# Substitutions in a nanobody against a peptidase S26 domain

The starting design was a nanobody (VHH) that rested all three CDRs on a mostly hydrophobic face of a peptidase S26 domain-containing protein from Robiginitomaculaceae. Every structure and outcome here was computed, and none was measured.

Target sequence: MFEIVKVRGMSMHPTLAPGDYLILTKARSQMKNLRAGFVVVVDHPKFGIIVKRIKSRGANHIRLIGDGTTSTDSDRLGDIPLSWIKGRVRLIITPKGIRRL

Starting nanobody: QVQLQESGGGSVQAGGSLRLSCVASGSISLILSMDWYRQAPGKQRELVAGILITGATRYGDFVKGRFTISRDNAKNTVYLQMDSLKPEDTAVYYCAAFILGDDGSEVDYWGHGTQVTVSS

Co-folded model of the target and the binder:
């Protein structure tokens, strides 16, 4: 039920940095309770694998935002179906240790 | 539901070497880190070495290149090669691990410790 994803890019800076690894969970309770503020990994058909923060949630979709100064606006990403979400990020492996989100 | 078991401790003369092992067993999905700590009588427990699931390692300042941490993922085992041992290294050495269990638990586990004694 866990997946590891490597951080590339700066869209989640300073929350995440290139070289960090993310531990994702797809556990039913984690996905059911997705809300604004959570960090997720999405497999986007246009943009590929992306890591963003949930800006808002509707019944069948979410809106995303990055934490960094150069991140893509939620308007450019549009509504994200829940089925595209690979998982919620709860643990981050940095070069120095393990951090919770 | 996870146990850590240390082995390889013992007595050695100054300048000698020992290799400690720690085996994790039980309901394990992922081991995120494994660390060695030590505690001498009357002193605080201190980090000796650690290794992350990524392979990144860290060492306490007093190690000064004398110890090497390594792992065997197939055996859920971490090793501490201790060379150039000094009487100051005399302590109980503890294995610790941050483990994701099969039940979804995220728990720090500790072993019971193994004695290392270095005589002058």
């Amino acid at each position: 039920m866990f997946e590891i994803v490597k951080v590339r890019g700066m869209s989640m800076h300073p929350t995440l940095a290139p070289g960090d690894y993310l531990i994702l969970t797809k556990a039913r309770s984690q996905m059911k309770n997705l809300r604004a503020g959570f960090v997720v990994v999405v497999d986007h058909p246009k943009f590929g694998i992306i890591v963003k923060r949930i800006k808002s949630r509707g019944a069948n979709h979410i809106r995303l935002i990055g934490d960094g100064t150069t991140s893509t606006d939620s308007d450019r990403l549009g509504d994200i179906p829940l089925s595209w979400i690979k998982g919620r990020v709860r643990l981050i492996i940095t070069p120095k240790g393990i951090r919770r989100l | 539901q996870v146990q850590l078991q240390e082995s390889g401790g013992g007595s050695v003369q100054a300048g000698g070497s020992l290799r400690l092992s720690c085996v994790a067993s039980g309901s394990i999905s992922l081991i995120l880190s494994m660390d060695w700590y030590r505690q001498a009588p009357g002193k605080q427990r201190e980090l000796v070495a650690g290794i992350l699931i990524t392979g990144a390692t860290r060492y306490g300042d007093f190690v000064k290149g004398r110890f090497t941490i390594s792992r065997d993922n197939a055996k859920n085992t971490v090793y501490l090669q201790m060379d150039s041992l000094k009487p100051e290294d005399t302590a109980v050495y503890y294995c610790a691990a941050f483990i994701l269990g099969d039940d979804g638990s995220e728990v720090d586990y500790w072993g019971h410790g193994t004695q290392v004694t270095v005589s002058s």

Numbering is sequential along each chain, with no antibody scheme. In CDR1, S29 lay against target F2, and L32 against target I23 and I98. In CDR2, L52 covered target G97 and I98, I53 met target I93, and T54 touched target Y21 and I93. CDR3 set F98 on target I98 and L100 on target F2, while E106 formed salt bridges with target R90 and R100.

Each mutant was built on the best design so far, the incumbent. Residues belong to the nanobody unless marked as the target's.

## F98W and L100V

The first mutant enlarged F98, which touched target I98, and shortened L100, which touched target F2. Predicted binding was reduced, and the starting design stayed. No reliable pose emerged, so contacts could not show whether extra bulk or lost reach was responsible.

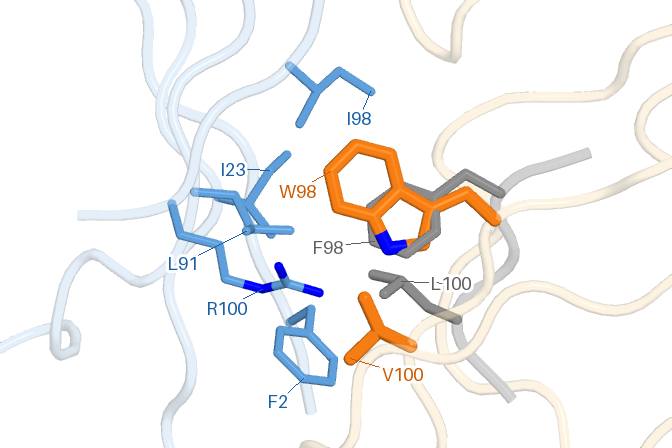
F98W and L100V, with old side chains in gray, new ones in orange, and target F2, I23, L91, I98 and R100 in blue. These views use one predicted model apiece and draw its polar contacts as dashes; the description keeps to bonds found in a majority of the models.

## S105G and E106N

In CDR3, S105 had no lasting contact, while E106 paired with target R90 and R100. The mutant showed improved binding in the prediction and became the incumbent.

N106 settled against target L91, and G105 grazed target R90 and L91. D103 picked up a salt bridge and a backbone hydrogen bond to target R90, and L100 reached target I23, although S29 left target F2 and T54 left target I93. The pair may have let the loop rearrange so that a different acid served the same arginine.

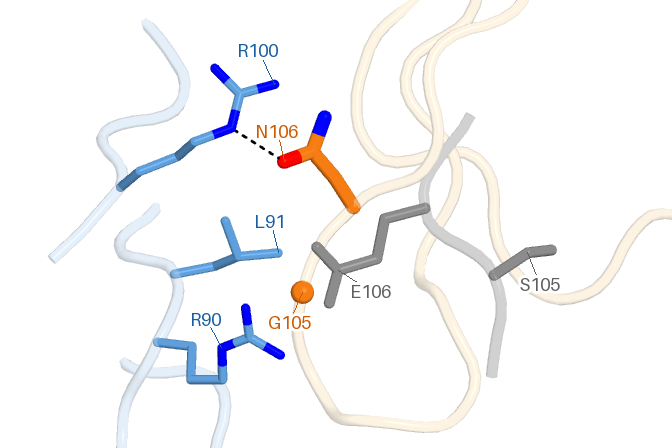
E106N and S105G beside target R90, L91 and R100.

## F98I

By this stage F98 no longer touched the target consistently. Predicted affinity after F98I stood above that of the incumbent, and the substitution was kept. The new isoleucine met target I98, and I53 gained contact with target I93. A compact, branched side chain probably fitted this hydrophobic spot more easily than a ring.

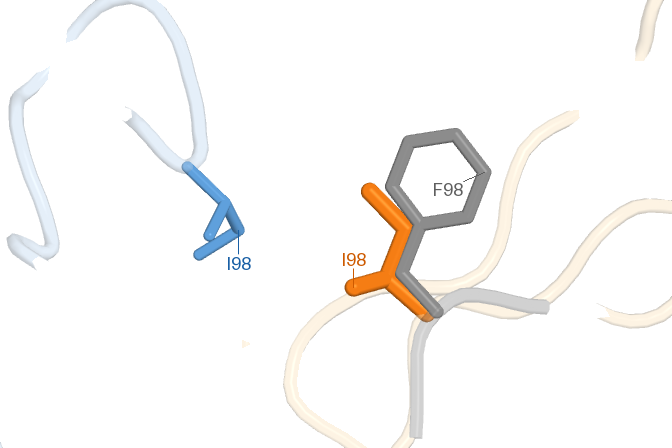
Nanobody substitution F98I beside target I98.

## L30K, L52F and T54I

L30 in CDR1 lay on target F2. In CDR2, L52 lay on target G97 and I98, and T54 on target Y21. Computed binding after the three substitutions was improved, and all were carried forward.

F52 added target I93 to the leucine's contacts, I54 spanned target I4, Y21 and I93, and K30 only brushed target F2. L32 and I53 gained target F2 while leaving target I98 and I93 respectively, and R58 came against target K96. Fuller hydrophobic coverage by CDR2 was a plausible cause, though no substitution was tested alone.

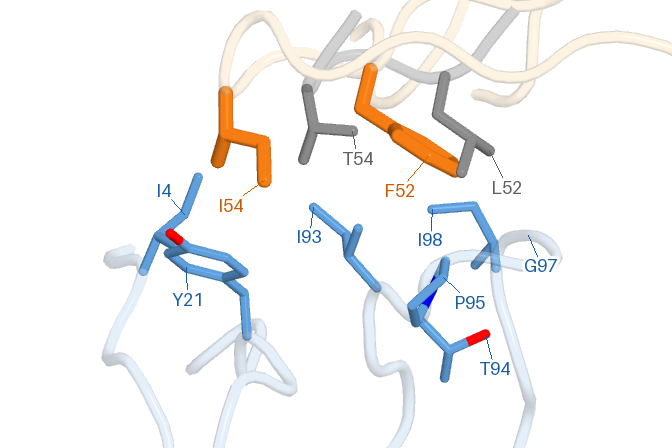
L52F and T54I among target I4, Y21, I93, G97 and I98.

## R58Y

R58 in CDR2 ran along target K96 and G97 and hydrogen-bonded to the backbone of that lysine. The tyrosine mutant showed greatly reduced predicted binding and was dropped.

The nanobody shifted, placing Y58 on target I4, Y21 and I93 and taking F52 off target G97 and I98. Arginine's long reach to the backbone may have helped hold CDR2 in register with this target loop.

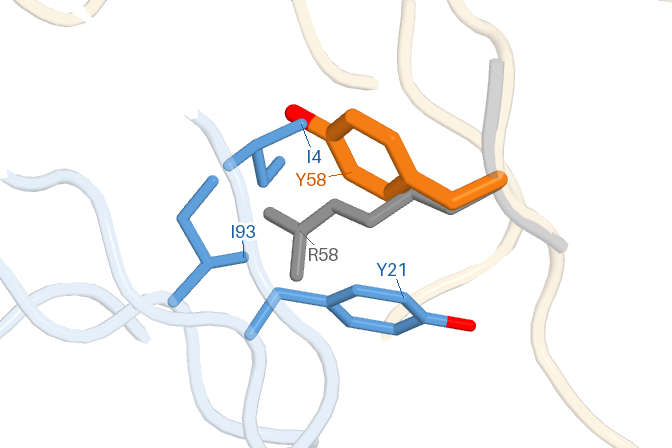
R58Y near target I4, Y21 and I93, with the old binder laid onto the new pose.

## F52T, I54W and I98E

F52 covered target I93, G97 and I98, I54 covered target I4, Y21 and I93, and the nanobody's I98 met target I98. Expected affinity fell far below that of the incumbent, which stayed. The mutant had no dependable pose. Losing a ring, adding a bulky one elsewhere and putting a charge against a hydrophobic residue could each have contributed.

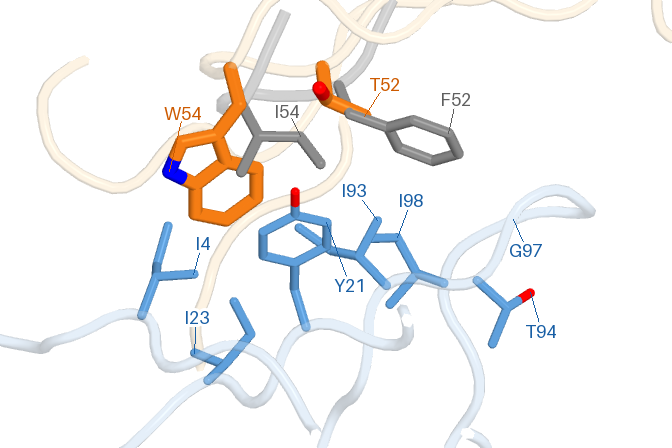
I54W and F52T laid onto the earlier design's pose, near target I4, Y21, I93 and I98.

## L32F, F52M and N106F

L32 touched target F2 and I23, and F52 sat on target I93, G97 and I98. N106 rested on target L91 and hydrogen-bonded to target R100. Modelled binding was sharply reduced, so none of the substitutions was kept.

In an altered pose, F32 met target I4, I23, L91 and I93, M52 met target Y21 and I93, and F106 met target R90, L91 and R100. R58 lost its bond to the target backbone. The new hydrophobic contacts apparently could not make up for displacing CDR2.

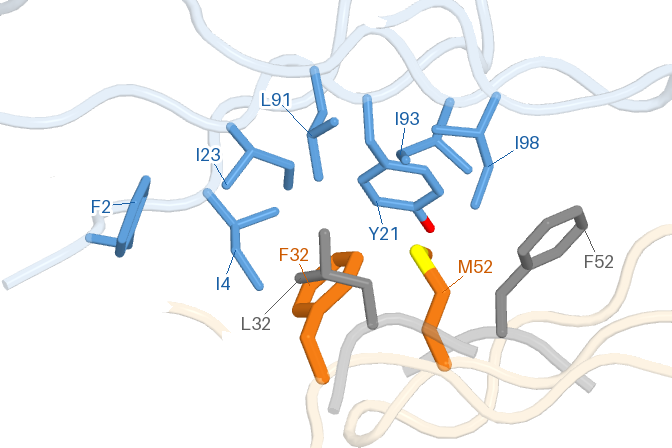
L32F and F52M with target F2, I4, Y21, I23, L91, I93 and I98.

## I98V

This substitution trimmed one carbon from the CDR3 isoleucine facing target I98. The mutant showed essentially unchanged predicted binding, and the incumbent kept its isoleucine. Valine made the same contact, suggesting that either small branched side chain was enough.

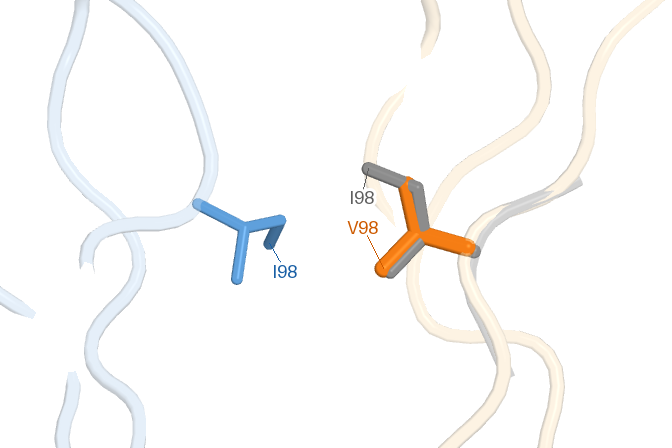
Nanobody substitution I98V beside target I98.

## L32V and F52I

Both L32, on target F2 and I23, and F52, on target I93, G97 and I98, became smaller. Computed affinity stood below that of the incumbent, and the pair was discarded.

V32 kept the leucine's partners and added target L91. However, the pose moved, I52 lay on target Y21 and I93, and R58 lost hold of target K96. Like methionine, isoleucine at 52 may have been less able to keep CDR2 on the target loop, although L32V could have shared the blame.

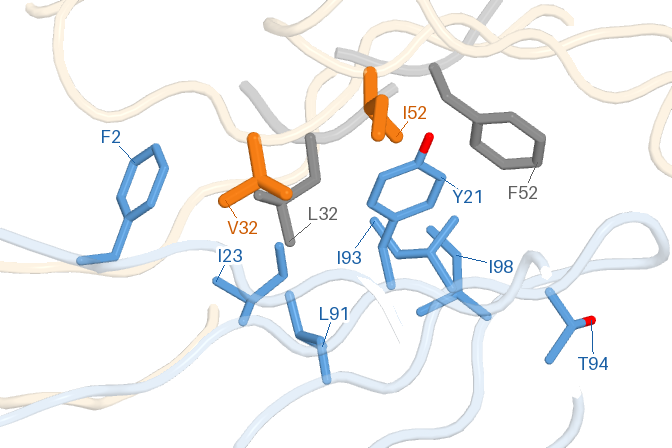
L32V and F52I with target F2, Y21, I23, L91, I93 and I98.

## F52L, G105S and N106E

Three positions reverted to their starting residues. F52 had covered target I93, G97 and I98, G105 had skimmed target R90 and L91, and N106 had engaged target L91 and R100. Predicted binding was much reduced, and the incumbent held.

E106 recovered its salt bridge to target R90, and S105 lightly touched target Q30 and R90. The nanobody moved, with L52 on target Y21 and I93 and R58 off target K96. The restored charge pair seemed to be worth less than the earlier seating of CDR2.

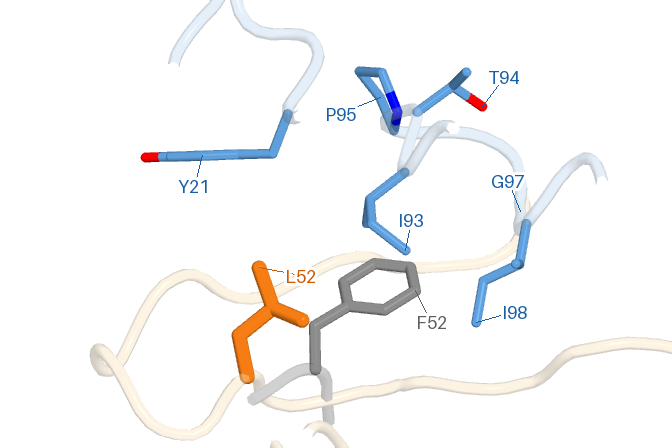
F52L beside target Y21, I93, G97 and I98.

## L32P, I54A and G104D

L32 contacted target F2 and I23, I54 contacted target I4, Y21 and I93, and G104 just reached target T25, Q30, R90 and L91. The mutant showed far weaker computed binding and was set aside.

No convincing pose was available to explain why. Proline could have distorted CDR1, alanine removed hydrophobic surface, and aspartate may have crowded the close approach of CDR3.

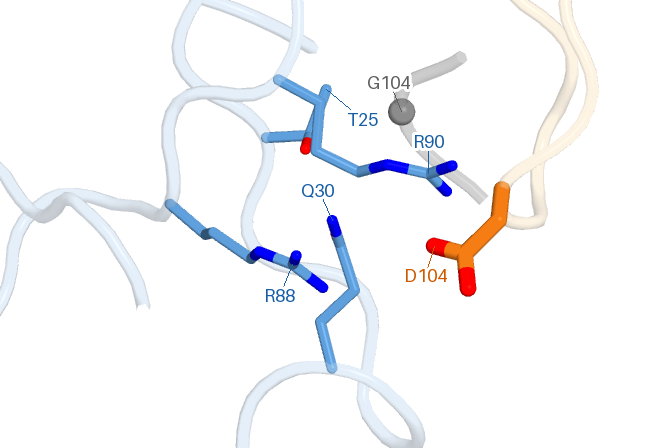
G104D laid onto the earlier design's pose, near target T25, Q30, R88 and R90.

## I53T

I53 in CDR2 leaned on target F2 and I4. Predicted affinity with threonine stood below that of the incumbent, so isoleucine stayed. T53 made only glancing contact with target I4 and I93, while K30 gained target F2. A shorter, more polar side chain probably covered this greasy patch less well.

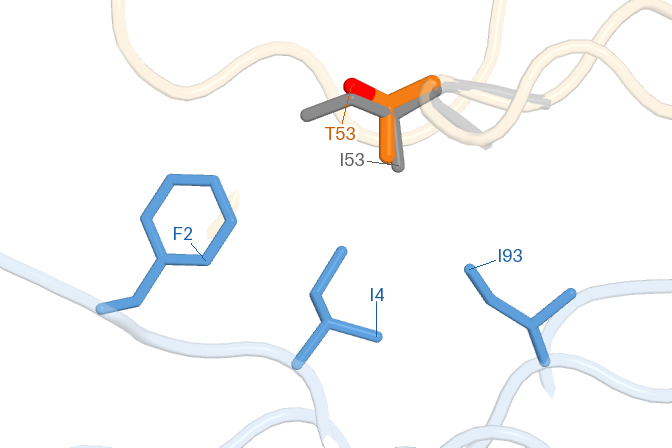
I53T with target F2, I4 and I93.

## S33W and R58T

S33 in CDR1 hardly reached target I98, whereas R58 held target K96 and G97. Modelled binding dropped steeply, and neither substitution was retained. The mutant could not be placed with confidence. Threonine was probably too short to replace arginine's backbone bond, and the tryptophan may also have lacked room.

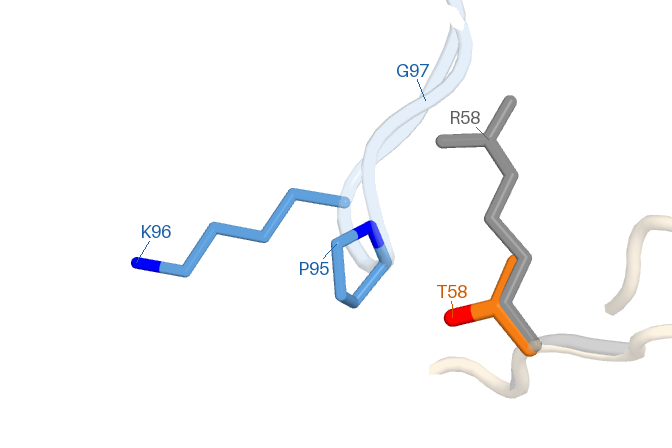
R58T laid onto the earlier design's pose, beside target P95, K96 and G97.

## F52R, I54T and N106L

F52 and I54 together covered target I4, Y21, I93, G97 and I98, while N106 engaged target L91 and R100. The mutant showed greatly reduced binding in the prediction, leaving the incumbent in place.

It had no trustworthy pose. Plausibly the polarity was mismatched at both ends, with a charge and a hydroxyl facing the hydrophobic patch and a leucine unable to hydrogen-bond to target R100.

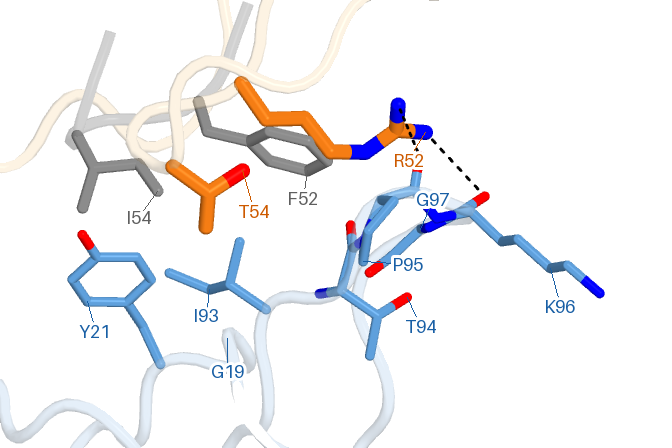
F52R and I54T near target Y21, I93, P95, K96 and G97.

## F52S, R58Y and N106Y

F52 lay on target I93, G97 and I98, R58 on target K96 and G97, and N106 at target L91 and R100. Expected affinity stood below that of the incumbent, and the mutant was not kept.

S52 retained only target I93. Y58 lay along target K96, G97 and I98 without the hydrogen bond. Y106 rested on target R90 and R100 and bonded to the backbone of target R90 and L101, while L100 left target F2 and I23. The loss was milder than with R58Y alone, so the effect of that tyrosine seemed to depend on the accompanying substitutions.

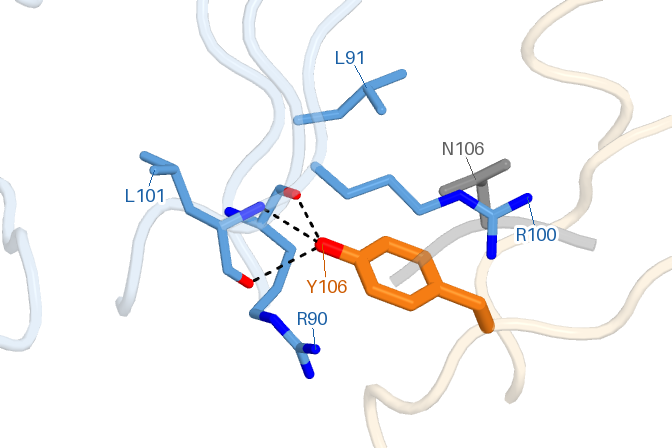
N106Y with target R90, L91, R100 and L101.

## D103P

D103 in CDR3 made backbone hydrogen bonds to target Q30 and R90 and a salt bridge with that arginine. Predicted binding after D103P was heavily reduced, and aspartate stayed.

P103 found no stable contact, and the pose changed. F52 left target G97, I54 left target I93, and R58 lost its backbone bond. Proline lacks both the charge and the backbone NH and also restricts the loop, so it probably removed an anchor that steadied the whole interface.

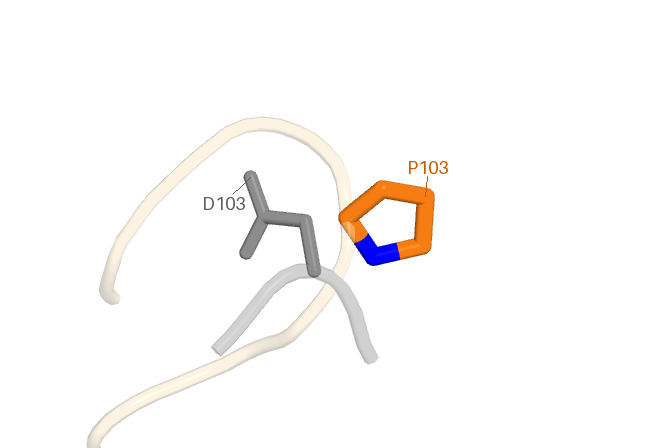
D103P with the old binder laid onto the new pose and no target residue close enough to draw.

## F52I, I54Y and I98F

These substitutions swapped ring and branched side chains at F52 (on target I93, G97 and I98), I54 (on target I4, Y21 and I93) and I98 (on target I98). The mutant showed much poorer computed binding and was rejected.

No pose was reliable enough to interpret. Phenylalanine at 98 had already compared poorly with isoleucine, and shape likely mattered as well as hydrophobicity.

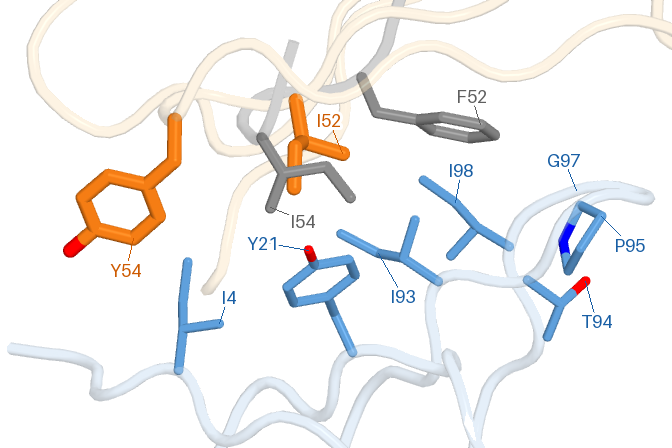
F52I and I54Y among target I4, Y21, I93, G97 and I98.

## L100S, G104P and G105L

L100 covered target F2, I23 and T25. Both glycines skimmed target R90 and L91, and G104 also brushed target T25 and Q30. Modelled affinity stood far below that of the incumbent, which remained.

In a displaced pose, S100 scarcely reached target F2, P104 met target F2, I23, R90 and L91, and L105 met target L91 and R100. R58 again lost its backbone bond. The cause could have been the missing leucine, a stiffer loop, or both.

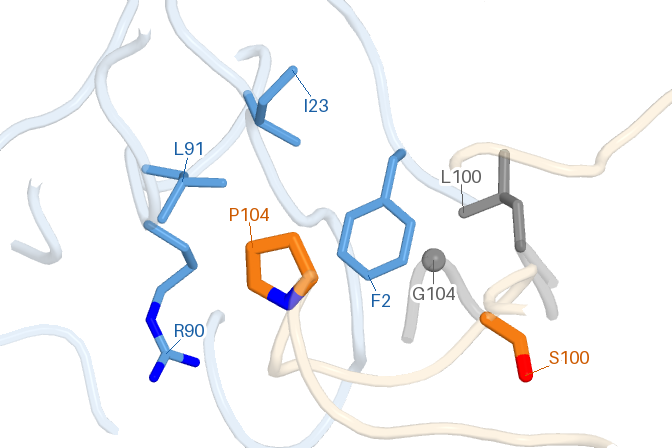
G104P and L100S near target F2, I23, R90 and L91, with the old binder laid onto the new pose.

## F52Y, R58E and D103T

F52 sat on target I93, G97 and I98, R58 held target K96 and G97, and D103 bonded to target Q30 and R90. Predicted binding was greatly reduced, and the incumbent stayed.

No credible pose resulted. Glutamate could not donate arginine's hydrogen bond, threonine could not form aspartate's salt bridge, and tyrosine brought a hydroxyl to a nonpolar site, so any of them might have hurt.

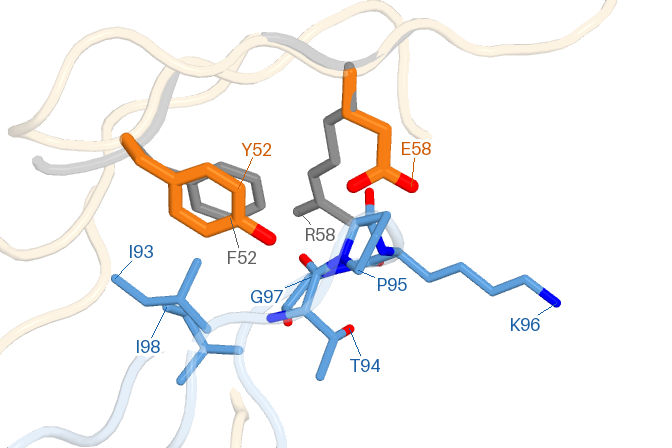
F52Y and R58E laid onto the earlier design's pose, beside target I93 through I98.

## The overall best design

The best design carried L30K, L52F, T54I, F98I, S105G and E106N. It was predicted to bind far better than the start, with a confidently modelled interface.

Final nanobody: QVQLQESGGGSVQAGGSLRLSCVASGSISKILSMDWYRQAPGKQRELVAGIFIIGATRYGDFVKGRFTISRDNAKNTVYLQMDSLKPEDTAVYYCAAIILGDDGGNVDYWGHGTQVTVSS

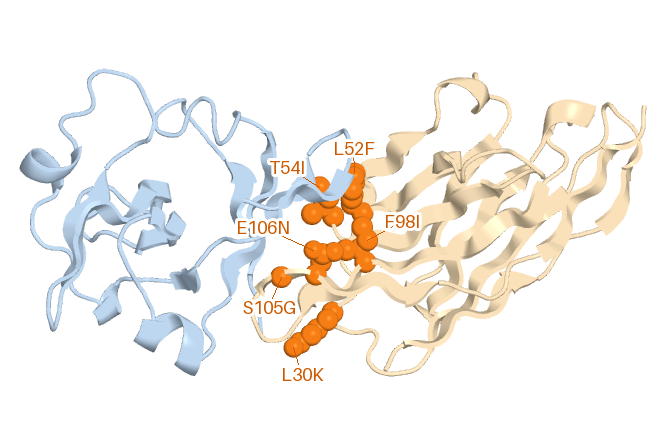
The whole final complex, with the target in pale blue, the binder in pale orange and the side chains that differ from the start as orange spheres.

## What this target wants from a binder

The predictions favored a closely fitted hydrophobic center. That meant phenylalanine at 52 over target I93, G97 and I98, isoleucines at 53 and 54 across target F2, I4, Y21 and I93, and leucines at 32 and 100 on target F2 and I23. At nanobody position 98, isoleucine and valine served about equally.

Around that center they favored polar anchors: R58 on the backbone of target K96, D103 on target Q30 and R90, and N106 on target R100, with glycines at 104 and 105. Single substitutions supported the choices at 53, 58, 98 and 103, while the others rested on combined changes.

They disfavored a ring at 98, threonine at 53, and the tested replacements of R58 and D103. Every mutant lacking F52 after its introduction also had weaker predicted binding, though always alongside other substitutions. New contacts elsewhere never made up for a shift that broke the bond between R58 and the target backbone.